# Substitutions in an antibody Fv directed at an HNH domain-containing protein

An arginine stands out in the site examined on this HNH domain-containing protein from Gammaproteobacteria: in the starting model, two aromatic side chains of the antibody Fv lie against it. All structures and binding effects described here are computed, and none has been measured.

Target sequence: MTDDLRPPPEPEACELCGRSGPSLTKHHLIPKTRHNKPSIRKRFSRAERLTRILWVCRPCHDHIHRCFSEATLAARLNHREALLAEPEIQEFIQWIRQRPTGFKPKSPIRKRR

Starting Fv: VH: QVQLQESGPGLVKPSETLSLTCTVSGFPVGGSNWHWVRQAPGKGLEWLGVILPGGTTYYNTPFTSRLTISVDTSKNQFSLKLSSVTAADTAVYYCARATTTSILHWGQGTLVTVSS VL: EIVLTQSPDFQSVTPKEKVTITCRASQSIYFFLHWYQQKPDQSPKLLIKHAKTLESGIPSRFSGSGSGTDFTLTINSLEAEDAATYYCQQYYTPLTTFGQGTKLEIK

Predicted starting complex, target first:
């Protein structure tokens, strides 16, 4: 009866890079700071805004926010498929897949679009 | 509880456009990933496409020139149009809701027969 | 395009037996695979998420394993009600695909 309000359960691997072993965090596909914007409220129910998450490793989570502003994430990268289509995401995923599970990448340059 | 109901004509003439509507209750149509999947009699599941929040669509490659998926937020519906149909398009058509990663809620399906 | 090839296409099975169904992807899809069950004249039903995670309400006799390109659905002690067609689905890319299906029938 409450399935609409339950977020997806934590999987065994990062839902962006696919690595198993790293601990996972919740990435809100619609960042919480954007939930009350009129354009977001017209498009997404409260339940969807609260449960629209991906489980990702910390390096992937950090990279998403390094590359994109919360406004951009909410407006056009609010689903896994759109994130995976971004070149900056693909390049990072291919690179992080070659690293040990506990590796913590440095953030040499922050760019936000 | 989320419920999906397909509706539309069960018989479509060759060369015409197959048009189906999925009525969604229990969830706003603008807030999820909505799929169309079909199954020809005795055959397997064939994914047709998806519409995402914001209107972005992805269509299975054989259907890119013939398929349109759209959303009507005022009626809480999403729809499928498949143009230039032939007998090969005879199938049960399912509408479905996906979570961020998995198709969880399916309609009951509706048989569409393409015949003269 | 990512092609999923299931084996076998068809299997006649006896209740209480262990049944194994495989799904092979044409490239690595990591853990981005689901399993669905479709009983005759019914809509598909999600069984297993993320290759290994049982969906709520699915009997524990069902299990999933694998990663990368090779995946397995196992029914540990078949029940008569498990006669159905089983599909794998990849969601690694936005252009999701289904396997061709594996039909199980009771002898």
């Amino acid at each position: 009866m409450t399935d609409d309000l339950r977020p997806p359960p934590e999987p065994e691997a990062c839902e962006l890079c696919g690595r198993s072993g790293p601990s996972l965090t919740k990435h809100h596909l619609i960042p919480k700071t954007r939930h009350n914007k009129p354009s977001i409220r017209k498009r997404f129910s409260r339940a969807e805004r609260l449960t629209r998450i991906l489980w990702v490793c910390r390096p992937c989570h950090d990279h998403i926010h390094r590359c994109f502003s919360e406004a951009t994430l909410a407006a056009r990268l609010n689903h896994r498929e759109a994130l995976l289509a971004e070149p900056e995401i693909q390049e990072f995923i291919q690179w992080i897949r070659q690293r040990p599970t506990g590796f913590k990448p440095k953030s040499p340059i922050r760019k936000r679009r | 509880q989320v419920q999906l109901q397909e509706s539309g004509p069960g018989l479509v003439k060759p060369s015409e456009t197959l048009s189906l509507t999925c009525t969604v209750s229990g969830f706003p149509v603008g807030g999820s990933n909505w799929h169309w999947v079909r199954q020809a009699p005795g055959k397997g599941l064939e994914w047709l496409g998806v519409i995402l929040p914001g209107g972005t669509t992805y269509y299975n490659t054989p259907f890119t020139s013939r398929l349109t998926i759209s959303v009507d937020t005022s009626k809480n519906q999403f729809s499928l149009k498949l143009s230039s149909v032939t007998a090969a398009d005879t199938a049960v058509y399912y509408c479905a809701r996906a979570t961020t990663t998995s198709i969880l809620h399916w309609g009951q399906g509706t048989l569409v027969t393409v015949s003269s | 395009e990512i092609v999923l090839t299931q084996s076998p296409d068809f299997q006649s099975v006896t209740p209480k037996e262990k049944v194994t169904i495989t799904c092979r992807a044409s490239q690595s899809i990591y853990f981005f695979l689901h399993w669905y069950q479709q009983k005759p004249d019914q809509s598909p039903k999600l069984l297993i998420k993320h290759a290994k995670t049982l969906e709520s309400g699915i009997p524990s006799r069902f299990s999933g394993s694998g990663s990368g390109t090779d995946f397995t659905l196992t029914i540990n002690s078949l029940e008569a009600e498990d006669a159905a067609t089983y599909y794998c689905q990849q969601y690694y890319t936005p252009l999701t695909t289904f396997g061709q299906g594996t039909k199980l029938e009771i002898k």

Numbering is sequential along each chain. Binder residues are marked VH or VL, and unmarked residues belong to the target. Each variant is made from, and compared with, the best design so far, called the reference.

(1) VH Ser32Phe enlarges a CDR-H1 serine that only grazes Glu48 and Arg52. The variant underperforms in silico. It has no reliable pose, so the cause is uncertain, but the ring may be hard to accommodate beside these charged residues in this background.

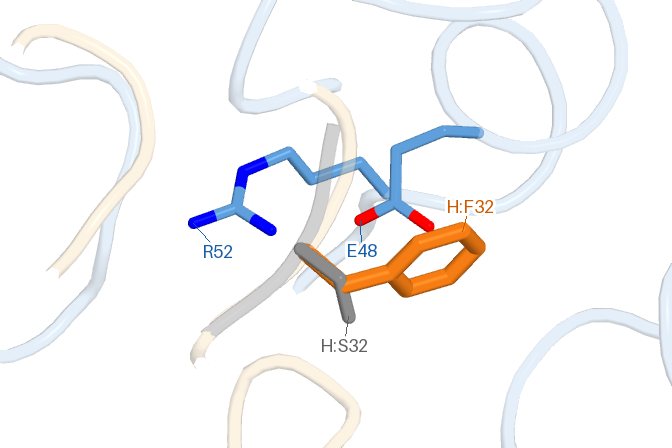
VH Ser32Phe on the reference pose near Glu48 and Arg52, with the old side chain gray, the new one orange and target residues blue. Each close-up shows one of several predicted models, with close polar atoms joined by dashes; the discussion ignores those that don't recur across predictions.

(2) VH Pro53Glu puts an acid in place of the CDR-H2 proline that rests against Phe44. Predicted affinity decreases sharply, and the complex cannot be modelled with confidence. Proline offers a compact nonpolar surface and restrains the backbone, and losing either property could matter.

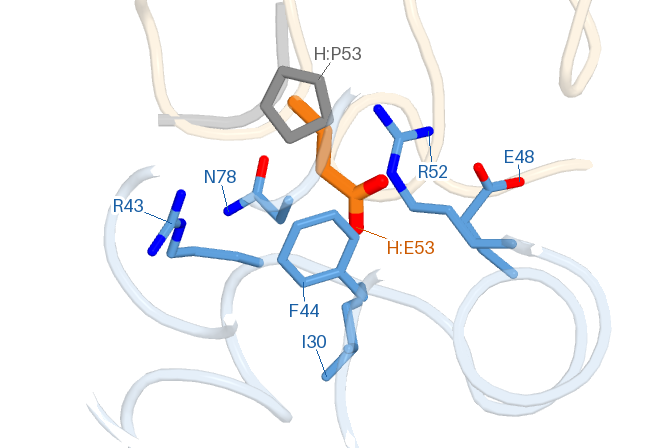
VH Pro53Glu on the reference pose, with Phe44, Glu48 and Arg52.

(3) VH Pro53Thr exchanges the same Phe44 partner for a small, uncharged residue. The substitution is predicted to be deleterious, again without a dependable pose. Added charge therefore seems unlikely to be the only difficulty at this position.

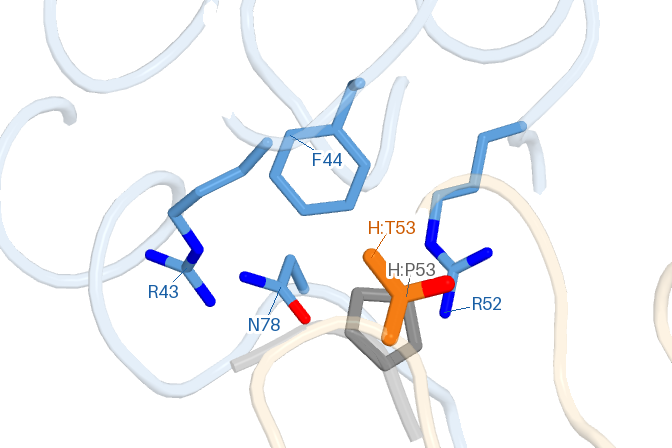
VH Pro53Thr with Arg43, Phe44, Arg52 and Asn78.

(4) VH Pro53Leu replaces the proline on Phe44 with a larger hydrocarbon side chain. This variant underperforms the reference in silico, and its placement is uncertain. Hydrophobicity apparently cannot stand in for the shape or rigidity of the proline ring.

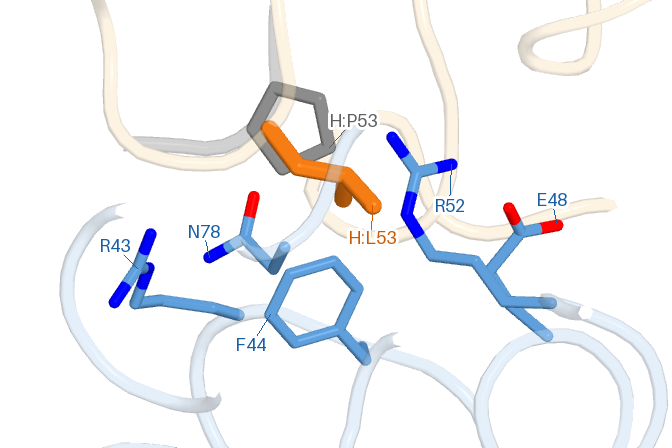
VH Pro53Leu on the reference pose, with Phe44, Arg52 and Asn78.

(5) VH Thr56Lys adds a positive charge at a CDR-H2 position with no steady target contact. Predicted affinity increases, and the variant becomes the reference. The lysine finds no lasting partner either. Elsewhere, VH Pro28 shifts from Ser45 to Arg43, and hydrogen bonds from VH Asn33 to Arg52 and from VH Thr100 to the Ile53 backbone disappear. These changes do not explain the gain.

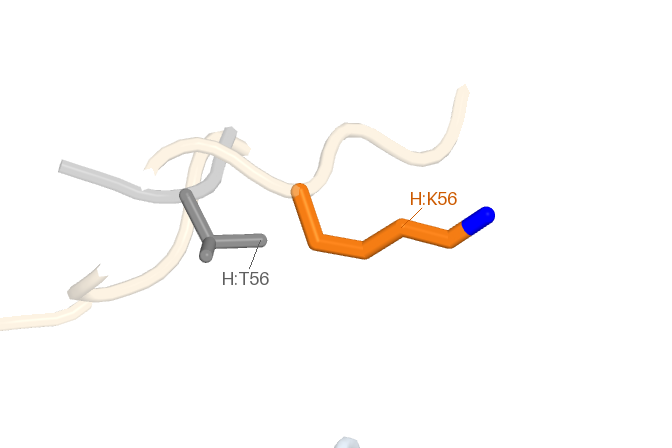
VH Thr56Lys, with no target residue close enough to draw.

(6) VH Gly31Ser gives a side chain to a CDR-H1 glycine that brushes Arg43, Phe44 and Arg52. The predicted effect is strongly deleterious. No trustworthy pose emerges, although the loop as arranged in this reference may depend on the small size or flexibility of glycine.

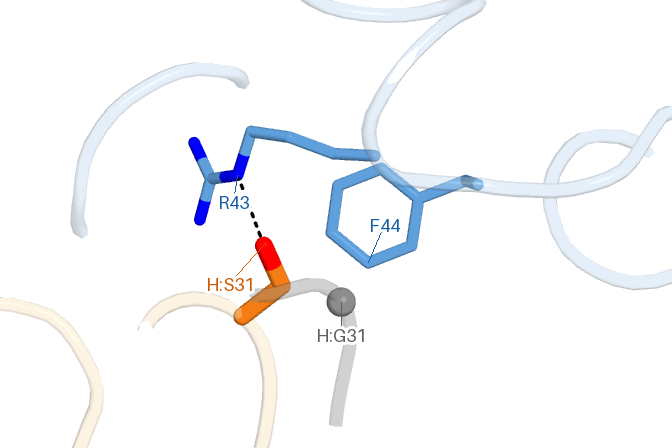
VH Gly31Ser beside Arg43 and Phe44.

(7) VH Asn33Leu removes a CDR-H1 amide that lies against His79 and hydrogen-bonds to Glu81. Predicted affinity decreases. Leucine touches both residues but cannot form the bond. VL Phe31 gains Cys14 and Glu15, while VH Thr100 loses Arg52 and VL His50 loses Pro11, suggesting that the shape of leucine shifts how the Fv sits.

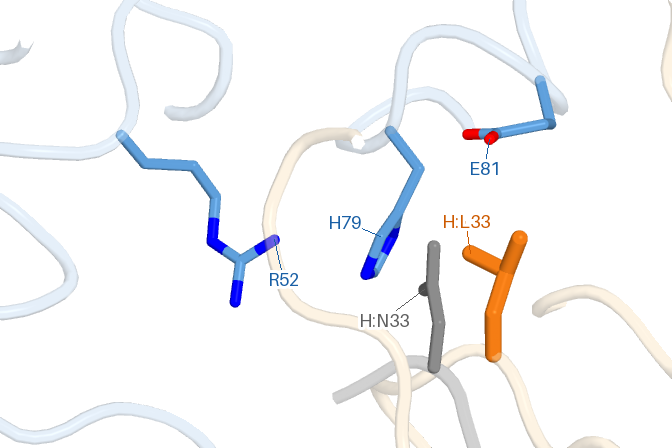
VH Asn33Leu with Arg52, His79 and Glu81.

(8) VH Pro28Asp places a carboxylate where a CDR-H1 proline leans on Arg43. The variant underperforms in silico by a wide margin. Aspartate forms no salt bridge to that arginine and keeps no stable target contact. The proline probably contributes packing and loop shape that a complementary charge does not replace.

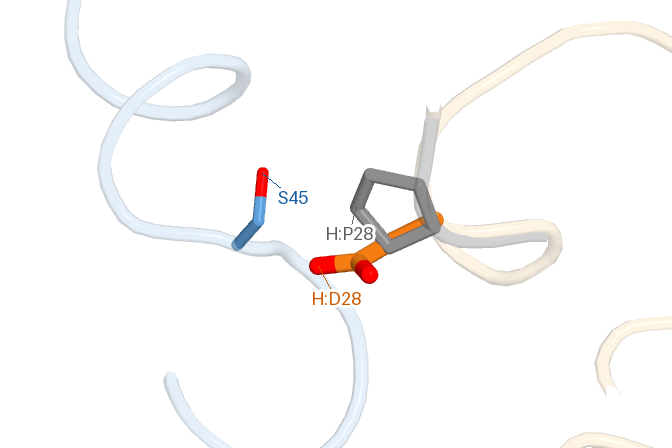
VH Pro28Asp near Ser45, with the reference binder laid onto the new pose.

(9) VH Gly31Trp installs the largest side chain at the glycine that skirts Arg43, Phe44 and Arg52. A large decrease in predicted affinity follows. The pose is unresolved, but an indole could plausibly crowd this stretch of the target or distort CDR-H1.

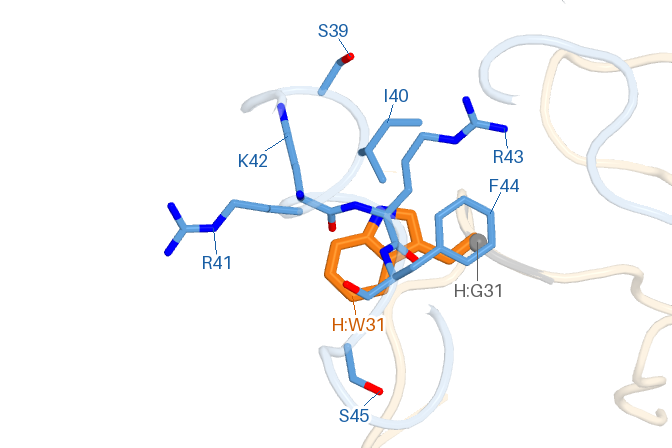
VH Gly31Trp on the reference pose, beside the target segment from Ser39 to Ser45.

(10) VH Pro53Leu is now made alongside VH Lys56, in a reference where the proline contacts His79. It is predicted to be strongly deleterious and gives no convincing pose. Losses in both backgrounds support the inference that proline holds CDR-H2 in a useful shape.

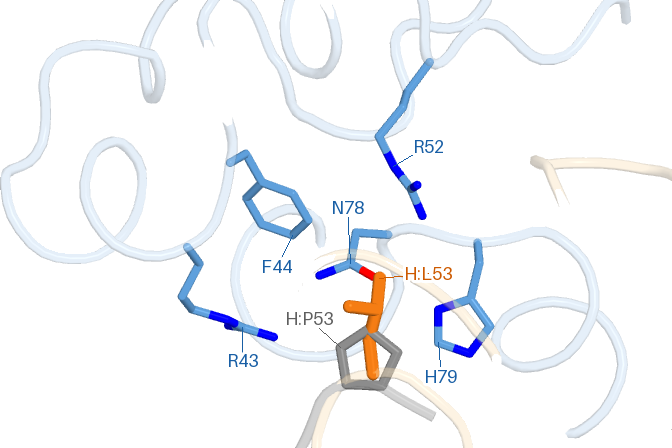
VH Pro53Leu with Phe44, Asn78 and His79.

(11) VL Tyr92Asp replaces a CDR-L3 tyrosine that lies along Arg97 and hydrogen-bonds to it. The variant outperforms the reference in silico and is carried forward. Aspartate forms salt bridges with both Arg80 and Arg97, so charge complementarity is the likely benefit. VL Phe31 also gains Pro11 and Cys14, and VL His50 hydrogen-bonds to Glu15, while VL Lys52 loses its packing against Glu12.

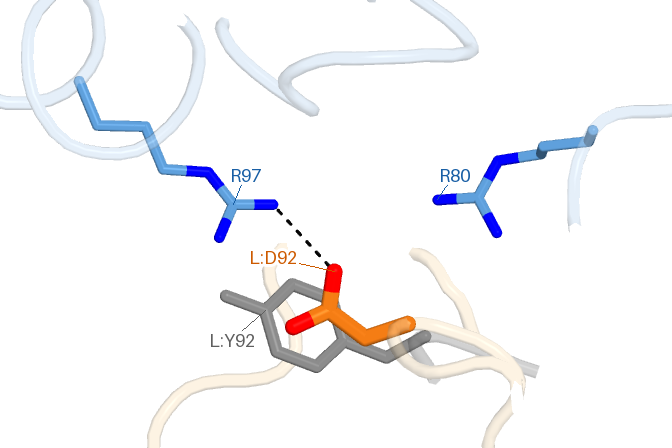
VL Tyr92Asp with Arg80 and Arg97.

(12) VH Gly31Ser is repeated in the new reference, where the glycine shares a main-chain hydrogen bond with Arg43. Here it is predicted to be neutral, and glycine is retained. Serine settles against Phe44, but VH Pro53 leaves that ring and VL Asp92 loses its bridge to Arg80, so gains and losses may cancel. The contrast with variant 6 suggests that tolerance of serine depends on the rest of the interface.

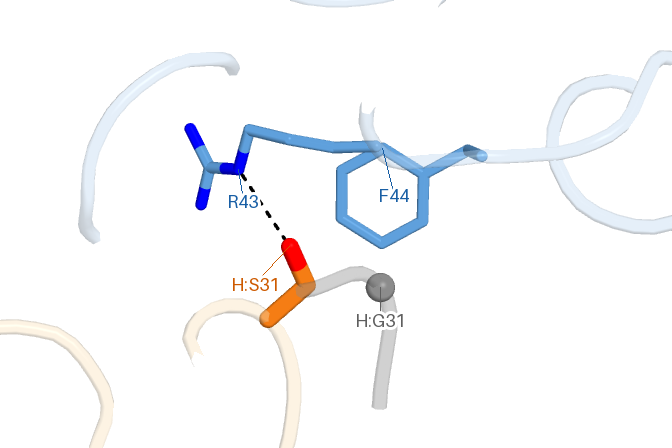
VH Gly31Ser with Arg43 and Phe44.

(13) VL Phe32Leu removes a CDR-L1 ring that covers Glu15, Cys17, Gly18 and Arg80. Predicted affinity decreases greatly. Leucine reaches only Gly18. VL Phe31 trades Pro11 and Cys14 for Ser20, VL Tyr30 picks up Arg19, and the bridge from VL Asp92 to Arg80 breaks. A broad, flat ring appears necessary to span the target loop and the arginine together.

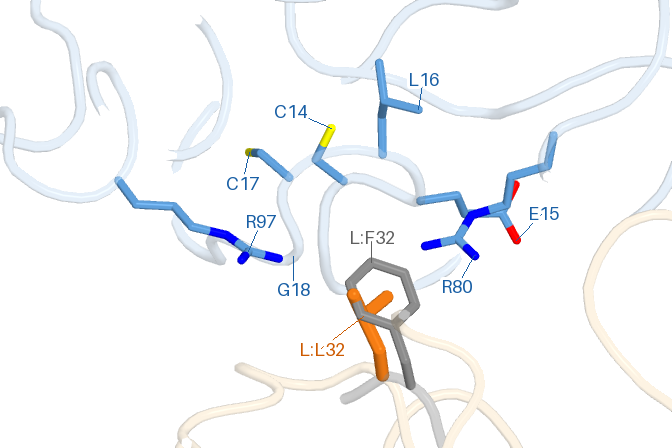
VL Phe32Leu with Glu15, Cys17, Gly18 and Arg80.

(14) VH Asn33Val puts a short, branched side chain in place of the amide bonded to Glu81. The substitution is predicted to be beneficial and enters the reference. Valine takes over from VH Leu52 against His79, which gains a hydrogen bond to the VH Thr99 backbone. VH Pro53 moves from Phe44 to Arg76, VH Gly31 loses its bond to Arg43, and VH Arg97 approaches the like-charged Arg52. Since leucine was unfavorable here, compact fit probably matters more than hydrophobicity alone.

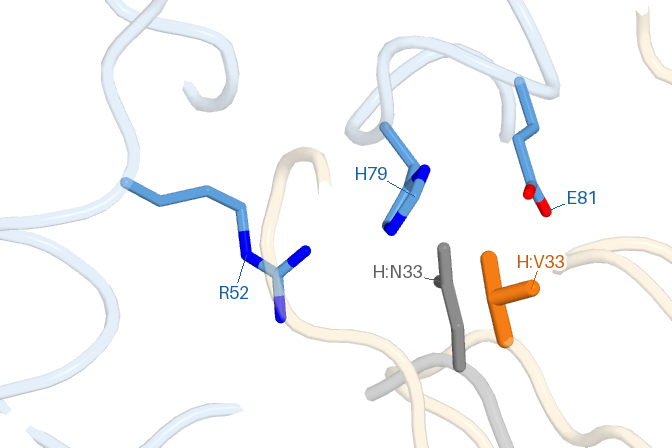
VH Asn33Val with Arg52, His79 and Glu81.

(15) VL Pro94Ile alters a CDR-L3 proline that touches Leu84. Predicted affinity is essentially unchanged, and the reference stands. Isoleucine contacts the neighboring Ala85 instead, apparently exchanging one small nonpolar contact on the target helix for another.

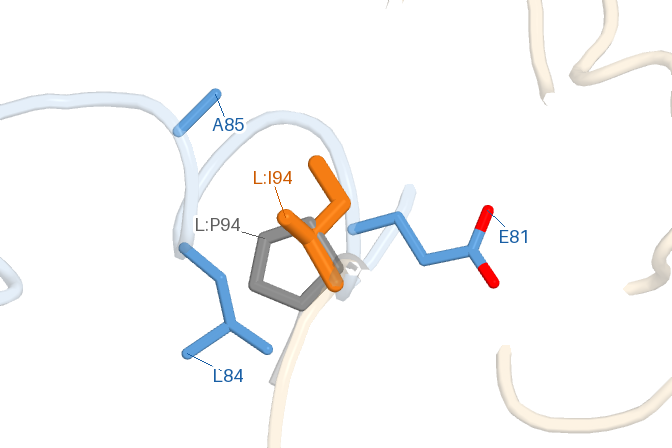
VL Pro94Ile with Glu81, Leu84 and Ala85.

(16) VH Ser32Tyr enlarges a serine that now has no persistent target partner. The variant matches the reference in silico and is not kept. Tyrosine lies against Phe44, Glu48 and Arg52, but Glu48 loses its contact with VH Phe27 and its salt bridge to VH Arg97. The main-chain bond between VH Thr100 and Arg80 also goes. The ring fits in this background, yet seems to displace as much as it adds.

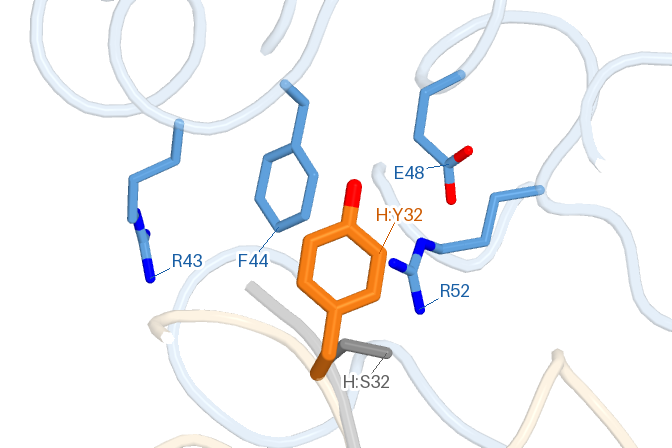
VH Ser32Tyr with Phe44, Glu48 and Arg52.

(17) VL Tyr91Met introduces a flexible thioether at a CDR-L3 position whose backbone hydrogen-bonds to Arg80. Predicted affinity increases, making this the reference. Methionine keeps that bond and rests against Glu81, while the VH Ala98 backbone gains a bond to His79. A slimmer side chain may allow closer seating here, outweighing the loss of the VH Arg97 bridge to Glu48 and of VH Thr100 contacts with Arg52 and Arg80.

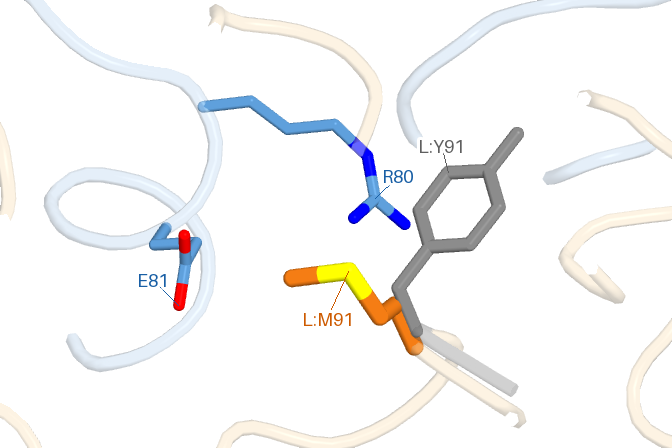
VL Tyr91Met with Arg80 and Glu81.

(18) VL Met91Phe puts a ring in place of the methionine that engages Arg80 and Glu81. The variant underperforms in silico. Phenylalanine preserves the backbone bond but lies against Arg80 rather than Glu81. The VH contacts lost in variant 17 return, while VH Gly31 loses a backbone bond to Arg52 and VL His50 loses its packing on Glu15. With both aromatics ranking below methionine, the ring itself is the likelier drawback than the tyrosine hydroxyl.

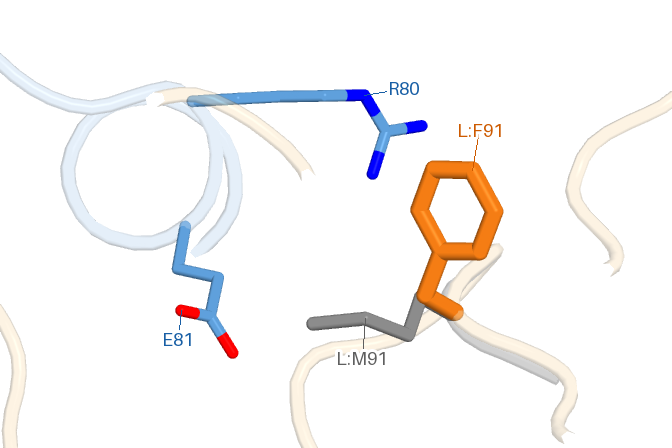
VL Met91Phe with Arg80 and Glu81.

The best design overall is variant 17, which carries VH Asn33Val/Thr56Lys and VL Tyr91Met/Tyr92Asp. It far outperforms the starting Fv in silico, and its interface is modelled with confidence.

Final Fv: VH: QVQLQESGPGLVKPSETLSLTCTVSGFPVGGSVWHWVRQAPGKGLEWLGVILPGGKTYYNTPFTSRLTISVDTSKNQFSLKLSSVTAADTAVYYCARATTTSILHWGQGTLVTVSS VL: EIVLTQSPDFQSVTPKEKVTITCRASQSIYFFLHWYQQKPDQSPKLLIKHAKTLESGIPSRFSGSGSGTDFTLTINSLEAEDAATYYCQQMDTPLTTFGQGTKLEIK

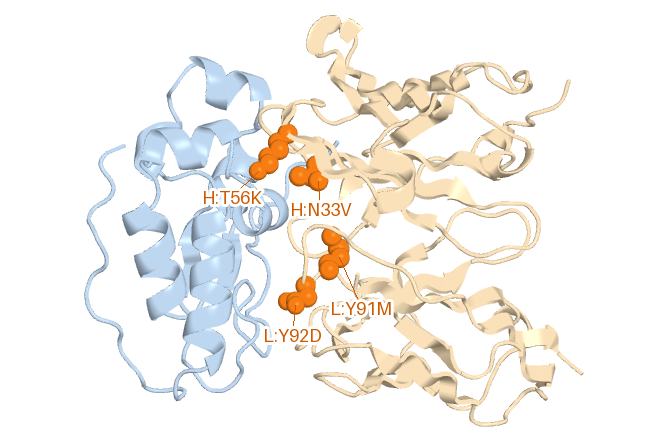
The final complex, with the target pale blue, the binder pale orange and side chains that differ from the start as orange spheres.

The predictions favor a binder that fits closely around His79, Arg80 and Glu81 while covering the target loop from Pro11 to Gly18. In VL, this means an aromatic ring at position 32, flexible methionine at 91 and an acid at 92 facing Arg97. In VH, it means compact valine at 33 against His79, prolines at 28 and 53, and glycine as the safest choice at 31. Lysine at VH 56 is also favored, for no evident structural reason, and VL 94 accepts either proline or isoleucine.

The predictions argue against replacing either VH proline, against leucine at VH 33 or VL 32, and against aromatic bulk at VH 31 or VL 91. A ring at VH 32 is at best neutral, even when it makes new contacts.